Q: The target is a FadR-family DNA-binding transcriptional regulator, with this sequence: MSAEGVSALQAQMTALRAIAPARSGNVFEETIECLLQIIRLGIIPPGQRFPPERELADQLGISRATLREAISELQSAGWVNVRRGRGGGTFVTKSRAEAAAGDAGSGSGVSAGARTKRIDDSPGSGFSPEEVDDTLMWRKVIEIGIAEVAAAQDLTAAQRGQLASALDASRASDMASYRRLDSQLHLTWAQMTGSPSLVRSMVESRTRANKLLERIPMIEPNLVHSHEQHRHIHEAILAGDSEAARSAMAEHLDGTAALLRGFLAAPQ

The starting nanobody, numbered sequentially along the chain, is: QVQLVESGGGLVQPGGRLRLSCAASGFTDDKYTVQWYRQSPGTERELVAAIYIGSGTTDYGDSVKGRFTISRDNAKTTVYLEMNSLKPEDTATYYCSAFDRYDLYWGRGTQVTVSS

Computed backbone of the complex, before any changes:
């Protein structure tokens, strides 16, 4: 396995460990939500396999029976394909996963398709103004703090390699993969903090933010700003410059918020 | 202060052409995107085309790709949308928009009507 393959696997495993079951109330629906988070954030990319069911169930803190039921529901809704036998497993569907990345939905247990139907609505239909404001505020506090803390860490050569690989992947992304690779870049910054709690916070922040951003057109010229801002954040973290990392992240998040709010205020 | 002024809309027959202009002023550098959106009554606003002023990088909506061309003048103060092979479904209000990393701006819109 190449050094790049090892770094990507390490990032994937760290992100999986940060995703935890919510509460014990409705374990089945929470399991579906966790698996959808994994797919939507690109922790397991399209065409790739989830960990074996036993291992995944242990990691999520649920029974294998509950996991199997959730996987069955996701397969029925077209999110995964289950293959039996040697070399088998649960694979993220390529076409459905890409469509689903645009259609993030509710926590309903009926079908993943039904849960994603709400993401197609305007923020007013599926998100209250208060929820939008809360998401943007929370994202700003969490992600700026993460950048600041990440810059304060003594990063190993392997961690520096992970950062470089995530930045390169995001920069090389196309329109279909940008949202996933952008999320992975932000998650990699959170991983540099060494804090499982901050990684979980970043997962939640990215999940909620992506649902909002899927409501507005993603256009390649606007991504030019994001790529430049990502580079500045990256450089600040590698330089150990916490104040520069804070400022660069703030600029990035404020620009995204302005784009979203400006689109929501568009003349009707 | 930023101002976006659209012009060039009008009535045209199917298969015809139009050129829309967006005069953009008040920007302090060339690090911004100009975008054309369109909207018909009862529909969602649809991306038509976009250009990054600094590099000239462009993007197009699927429904207009190959028929419409976005460009900018040499002074980088006016953005054009050349609309060819116009169809009745291109009938809409066309809005110029700009994004400068800090704010998203909207023009007032210009009407394009394609009918026989």
């Amino acid at each position: 396995m190449s050094a790049e393959g090892v770094s990507a696997l390490q990032a994937q495993m760290t992100a999986l460990r940060a995703i935890a079951p919510a509460r014990s109330g409705n374990v089945f629906e929470e399991t579906i939500e966790c698996l959808l988070q994994i797919i939507r954030l690109g922790i397991i990319p399209p065409g790739q396999r989830f960990p074996p069911e036993r291992e995944l169930a242990d990691q999520l803190g649920i029974s294998r029976a509950t996991l199997r039921e959730a996987i069955s529901e996701l397969q029925s809704a077209g999110w995964v394909n289950v293959r039996r036998g040697r070399g088998g497993g649960t694979f993220v569907t390529k076409s459905r996963a890409e469509a689903a990345a645009g259609d993030a939905g509710s926590g309903s247990g009926v079908s993943a398709g039904a849960r994603t139907k709400r993401i197609d609505d305007s923020p007013g239909s599926g998100f209250s103004p208060e929820e939008v404001d809360d998401t943007l505020m929370w994202r700003k506090v969490i992600e700026i703090g993460i950048a600041e803390v990440a810059a304060a860490q003594d990063l190993t050569a392997a961690q520096r390699g992970q950062l470089a690989s995530a930045l390169d992947a995001s920069r090389a992304s196309d329109m279909a993969s940008y949202r996933r690779l952008d999320s992975q870049l932000h998650l990699t910054w959170a991983q540099m903090t060494g804090s499982p709690s901050l990684v979980r916070s970043m997962v939640e922040s990215r999940t909620r933010a992506n649902k909002l951003l899927e409501r507005i057109p993603m256009i390649e010229p606007n991504l030019v700003h994001s790529h430049e801002q990502h580079r500045h954040i990256h450089e600040a973290i590698l330089a150990g410059d916490s104040e520069a990392a804070r400022s660069a992240m703030a600029e990035h998040l404020d620009g995204t918020a302005a784009l979203l709010r400006g689109f929501l205020a568009a003349p009707q | 202060q930023v101002q976006l002024v659209e012009s060039g809309g009008g009535l045209v027959q199917p298969g015809g052409r139009l050129r829309l202009s967006c005069a953009a002023s008040g920007f302090t550098d060339d690090k911004y995107t100009v975008q054309w959106y369109r909207q018909s009554p009862g529909t969602e606003r649809e991306l038509v085309a976009a250009i990054y002023i600094g590099s000239g990088t462009t993007d197009y909506g699927d429904s207009v790709k190959g028929r419409f061309t976005i460009s900018r003048d040499n002074a980088k103060t006016t953005v054009y949308l050349e609309m060819n092979s116009l169809k009745p479904e291109d009938t809409a209000t066309y809005y110029c928009s700009a994004f400068d990393r800090y704010d998203l701006y909207w023009g007032r819109g210009t009407q394009v009507t394609v009918s026989s």

A: All the structures here, and all judgments of whether binding rises, falls or holds, are computed rather than measured.

Q: Should the nanobody swap A50S go into the affinity-maturation round?

A: No; it is predicted to undermine binding severely. A50, in CDR2, rests against the target's P221, and with serine the nanobody has no reliable pose. A hydroxyl may be unwelcome beside that nonpolar ring, or may simply not fit.

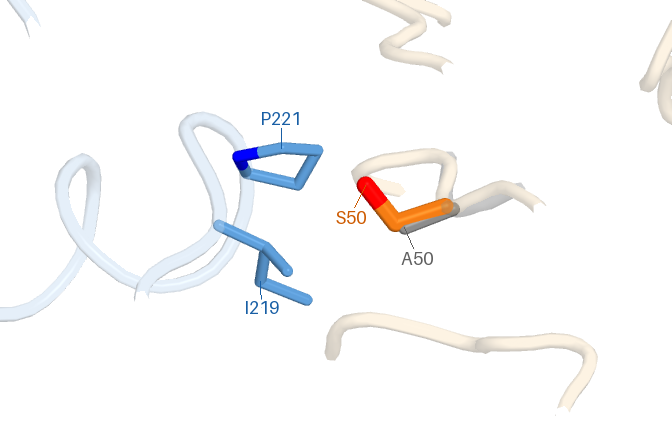
A50S is overlaid on the earlier pose near target I219 and P221, with the old side chain gray, the new one orange and target residues blue. In every panel, a dashed line is a polar contact in that particular model; the text follows the consensus of the predictions, so the two can differ.

Q: What does A50V do to the strength of the complex?

A: Weakens it greatly in the prediction, again leaving no dependable pose. Valine is nonpolar, so polarity cannot explain both results. Both replacements are larger than alanine, which suggests there is little room beside the target's P221.

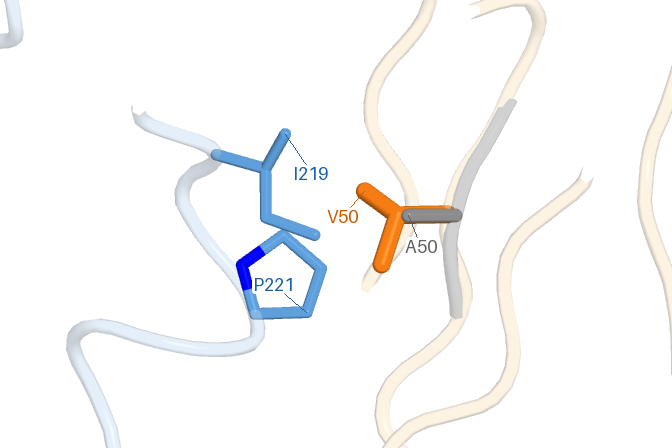
A50V is superimposed on the earlier pose, with target I219 and P221.

Q: How's binding affected by R101Y?

A: Positively, by the prediction, and this variant becomes the baseline. In CDR3, arginine lies against the target's H225, while tyrosine reaches both H225 and N222, plausibly because its flat ring offers a broader surface.

The pose also shifts. Nanobody L47 and A50 pick up target P217 and I219 respectively, while nanobody Y52 leaves target V224 and H225, and nanobody T57 leaves target E220. The gain may therefore reflect the whole rearrangement.

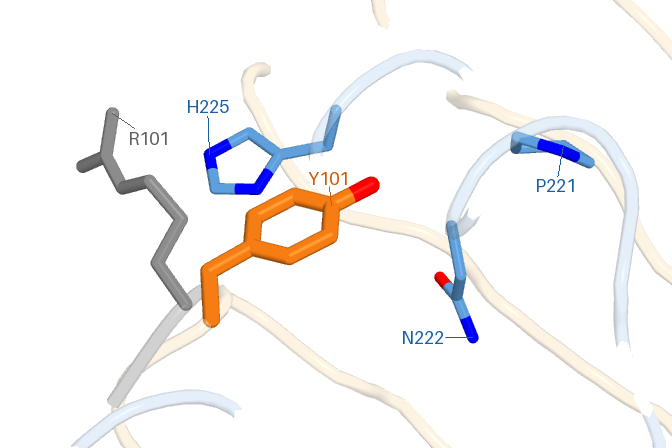
R101Y is shown with target P221, N222 and H225.

Q: Should D103R go into the next round?

A: Optional; predicted binding is about the same, so the baseline stays. Either side chain at this CDR3 position only grazes the target's A258, which may be why reversing the charge matters so little. Elsewhere, nanobody Y37 and R45 gain contact with target I119, but nanobody E44 nears the like-charged target D120, and the hydrogen bond from nanobody Q39 to target Q268 is among the losses.

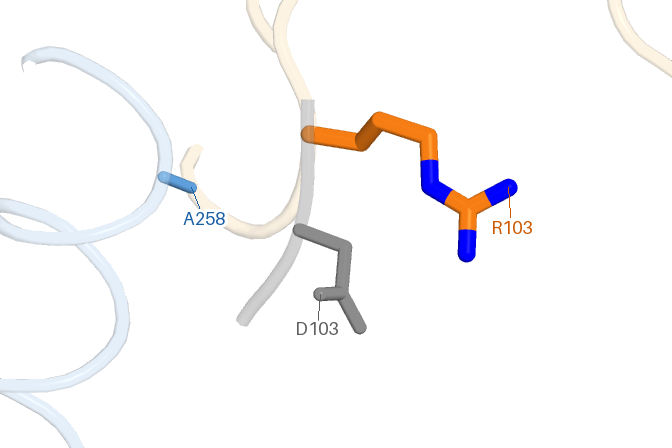
D103R appears beside target A258.

Q: What does T33I/F99T/Y102W do to the complex?

A: Weakens it sharply in the model, with no trustworthy pose. In the baseline, T33 in CDR1 touches the target's P221. In CDR3, F99 lies against target N222, A258 and L259, while Y102 only brushes target E251 and A258. Losing the F99 ring is a plausible cause, but this variant cannot separate the swaps.

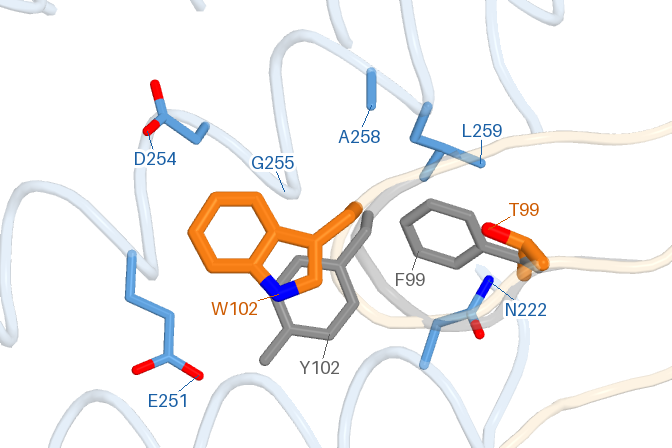
Y102W and F99T are overlaid on the earlier pose, with target N222, E251, D254, G255, A258 and L259.

Q: How's binding affected by L104A?

A: Negatively; the model shows a clear drop. This CDR3 leucine covers L259, G262 and F263 on a target helix, whereas alanine just skims A258 and G262. It is probably too short to bury that hydrophobic patch, and new contacts elsewhere, such as nanobody Y95 with target P267, don't compensate.

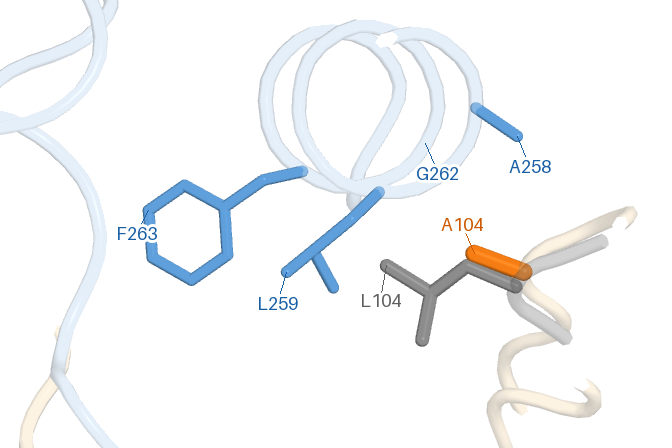
L104A is shown against target A258, L259, G262 and F263.

Q: Should Q35W/Y52I/Y101T go into the round?

A: No; it is expected to damage binding badly, and no convincing pose emerges. In the baseline, Q35 in CDR1 meets target I219, Y52 in CDR2 meets target P221, and Y101 meets target N222 and H225. The variant adds bulk at the first site and strips rings from the others; any of these could be responsible.

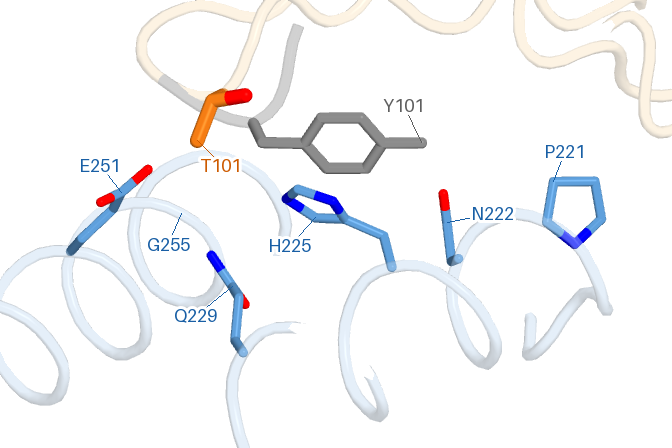
Y101T is shown with target P221, N222, H225, Q229, E251 and G255.

Q: What does F99A do to the strength of the complex?

A: Weakens it drastically in the prediction, which no longer settles on a pose. Phenylalanine spans the target's N222, A258 and L259, and a methyl group would presumably leave that space empty. This single swap points to F99 as an anchor.

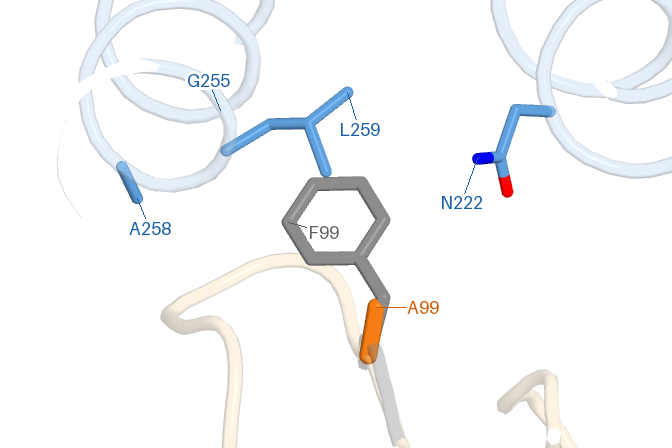
F99A is placed on the earlier pose, near target N222, G255, A258 and L259.

Q: How's binding affected by T33R/A50V/Y52H?

A: Very negatively, according to the model, with no reliable pose. Baseline T33 and Y52 flank the target's P221, and A50 now touches its I219. A50V was already harmful alone in the starting design, so this says little about the other swaps.

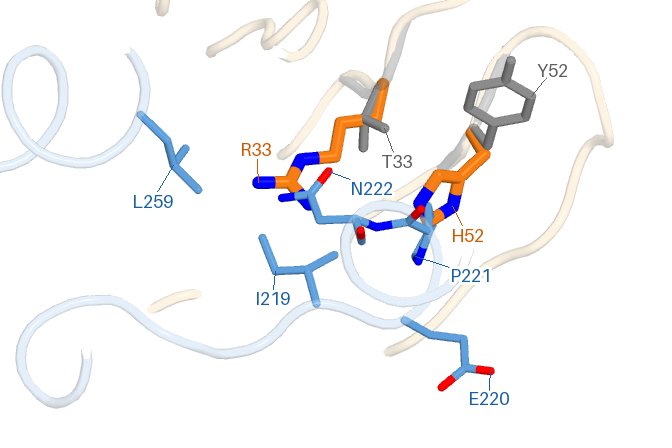
T33R and Y52H are overlaid on the earlier pose, with target I219, E220, P221, N222 and L259.

Q: Should F99I go into the round?

A: No; predicted binding falls steeply and the pose becomes uncertain. Isoleucine is hydrophobic too, yet it does no evident job of replacing the ring against target N222, A258 and L259. Taken with F99A, this suggests the site needs phenylalanine's reach or flat shape.

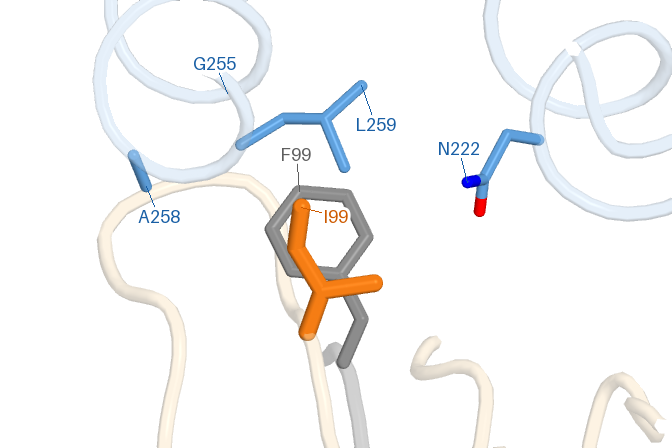
F99I is shown with target N222, G255, A258 and L259.

Q: What does Y102N/D103R/L104V do to the complex?

A: Strengthens it in the prediction, making this the new baseline. Valine retains leucine's contacts with target L259, G262 and F263, while N102 and R103 hardly reach target A258.

In the framework, nanobody Y37 and E44 gain contact with target I119, and E44 forms a backbone hydrogen bond with target R118. Nanobody Q39, R45 and W106 lose contacts with the target's C-terminal tail. That exchange may help, but no single swap can take the credit; D103R alone was neutral.

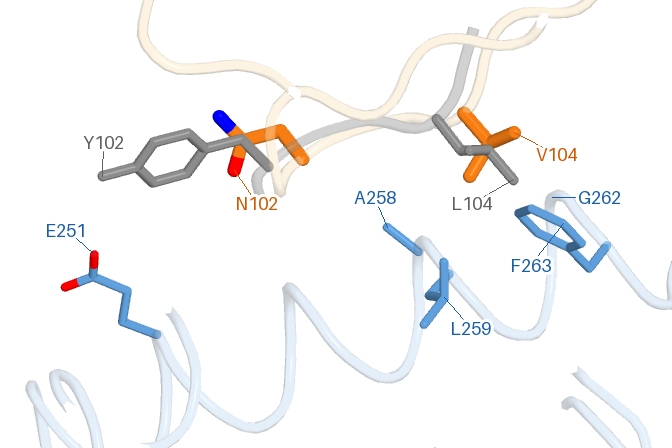
L104V and Y102N are shown with target E251, A258, L259, G262 and F263.

Q: How's binding affected by D59K?

A: Negatively, and by a large predicted margin. This CDR2 aspartate forms a salt bridge with the target's K117 and a hydrogen bond to the backbone of its E220. Lysine keeps neither and only brushes target M175 and M218 to E220. The new Y37 and E44 contacts vanish too, perhaps because a positive charge repels the target's K117 loop.

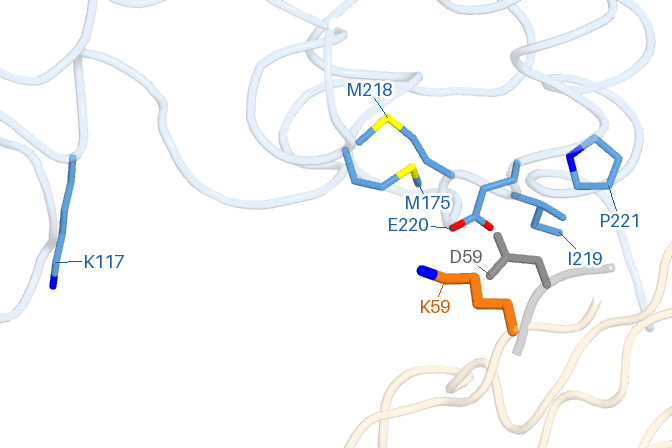
D59K is shown among target K117, M175, M218, I219, E220 and P221.

Q: Should S97T go into the round?

A: Yes; it is predicted to boost binding and joins the baseline. Neither residue at this CDR3 position touches the target consistently, and nanobody F99 even loses its contact with target N222. The contacts don't explain the gain.

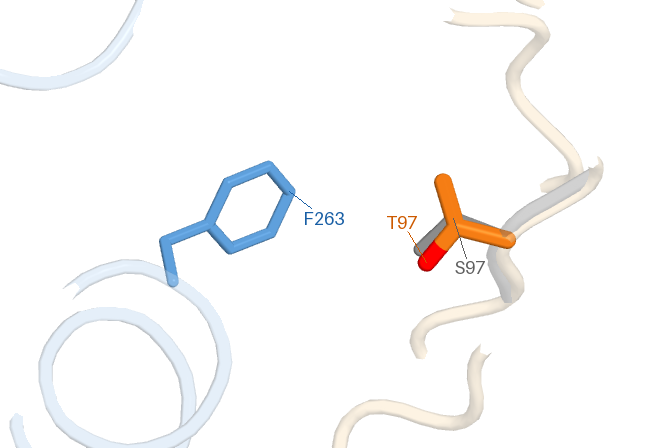
S97T is shown with target F263.

Q: What does V104S do to the strength of the complex?

A: Weakens it greatly in the model, so valine stays. Serine keeps only the target's G262, giving up L259 and F263. As with alanine, too little nonpolar surface seems to remain to cover the patch.

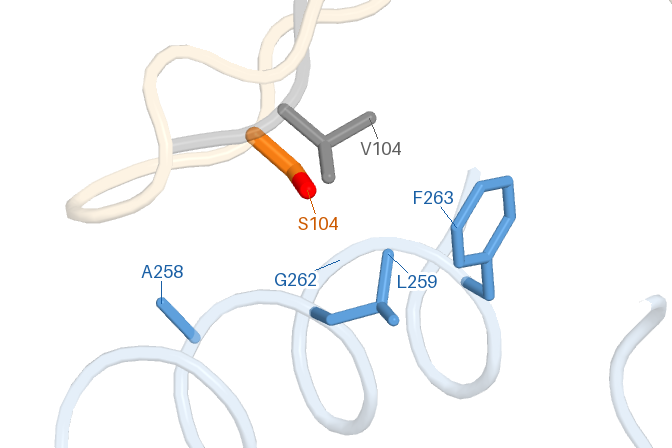
V104S is shown against target A258, L259, G262 and F263.

Q: Which design comes out best?

A: The one carrying S97T/R101Y/Y102N/D103R/L104V, predicted to bind far better than the start, with a confidently modelled interface: QVQLVESGGGLVQPGGRLRLSCAASGFTDDKYTVQWYRQSPGTERELVAAIYIGSGTTDYGDSVKGRFTISRDNAKTTVYLEMNSLKPEDTATYYCTAFDYNRVYWGRGTQVTVSS

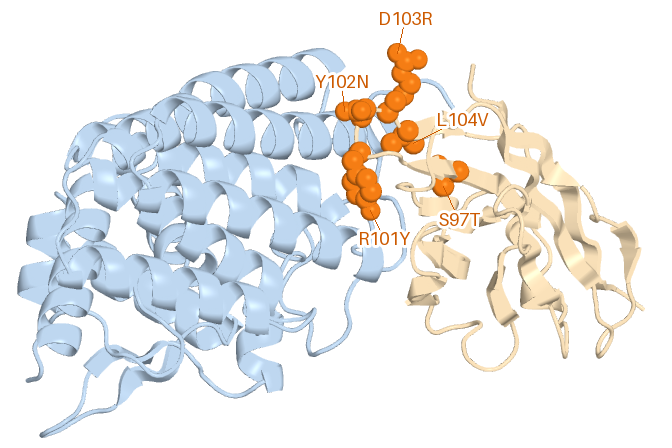
The whole final complex has the target in pale blue, the nanobody in pale orange and side chains that differ from the start as orange spheres.

Q: What does this target want from a binder?

A: The predictions favor hydrophobic cover for the target helix from A258 to F263: phenylalanine at nanobody position 99 and valine or leucine at 104, with framework W106 alongside. They favor tyrosine at 101 against target N222 and H225, a small alanine at 50 beside target I219, and threonine at 97 for reasons that remain unclear.

At nanobody position 59 they favor aspartate, which in the final model pairs with target R115 and K117. Framework residues 44 to 47 also engage that loop through backbone hydrogen bonds and salt bridges, though they were never varied. Nanobody positions 102 and 103 look more tolerant.

The changes to avoid, by these predictions, are enlarging position 50, removing the ring at 99, putting a positive charge at 59, and shrinking 104 to alanine or serine.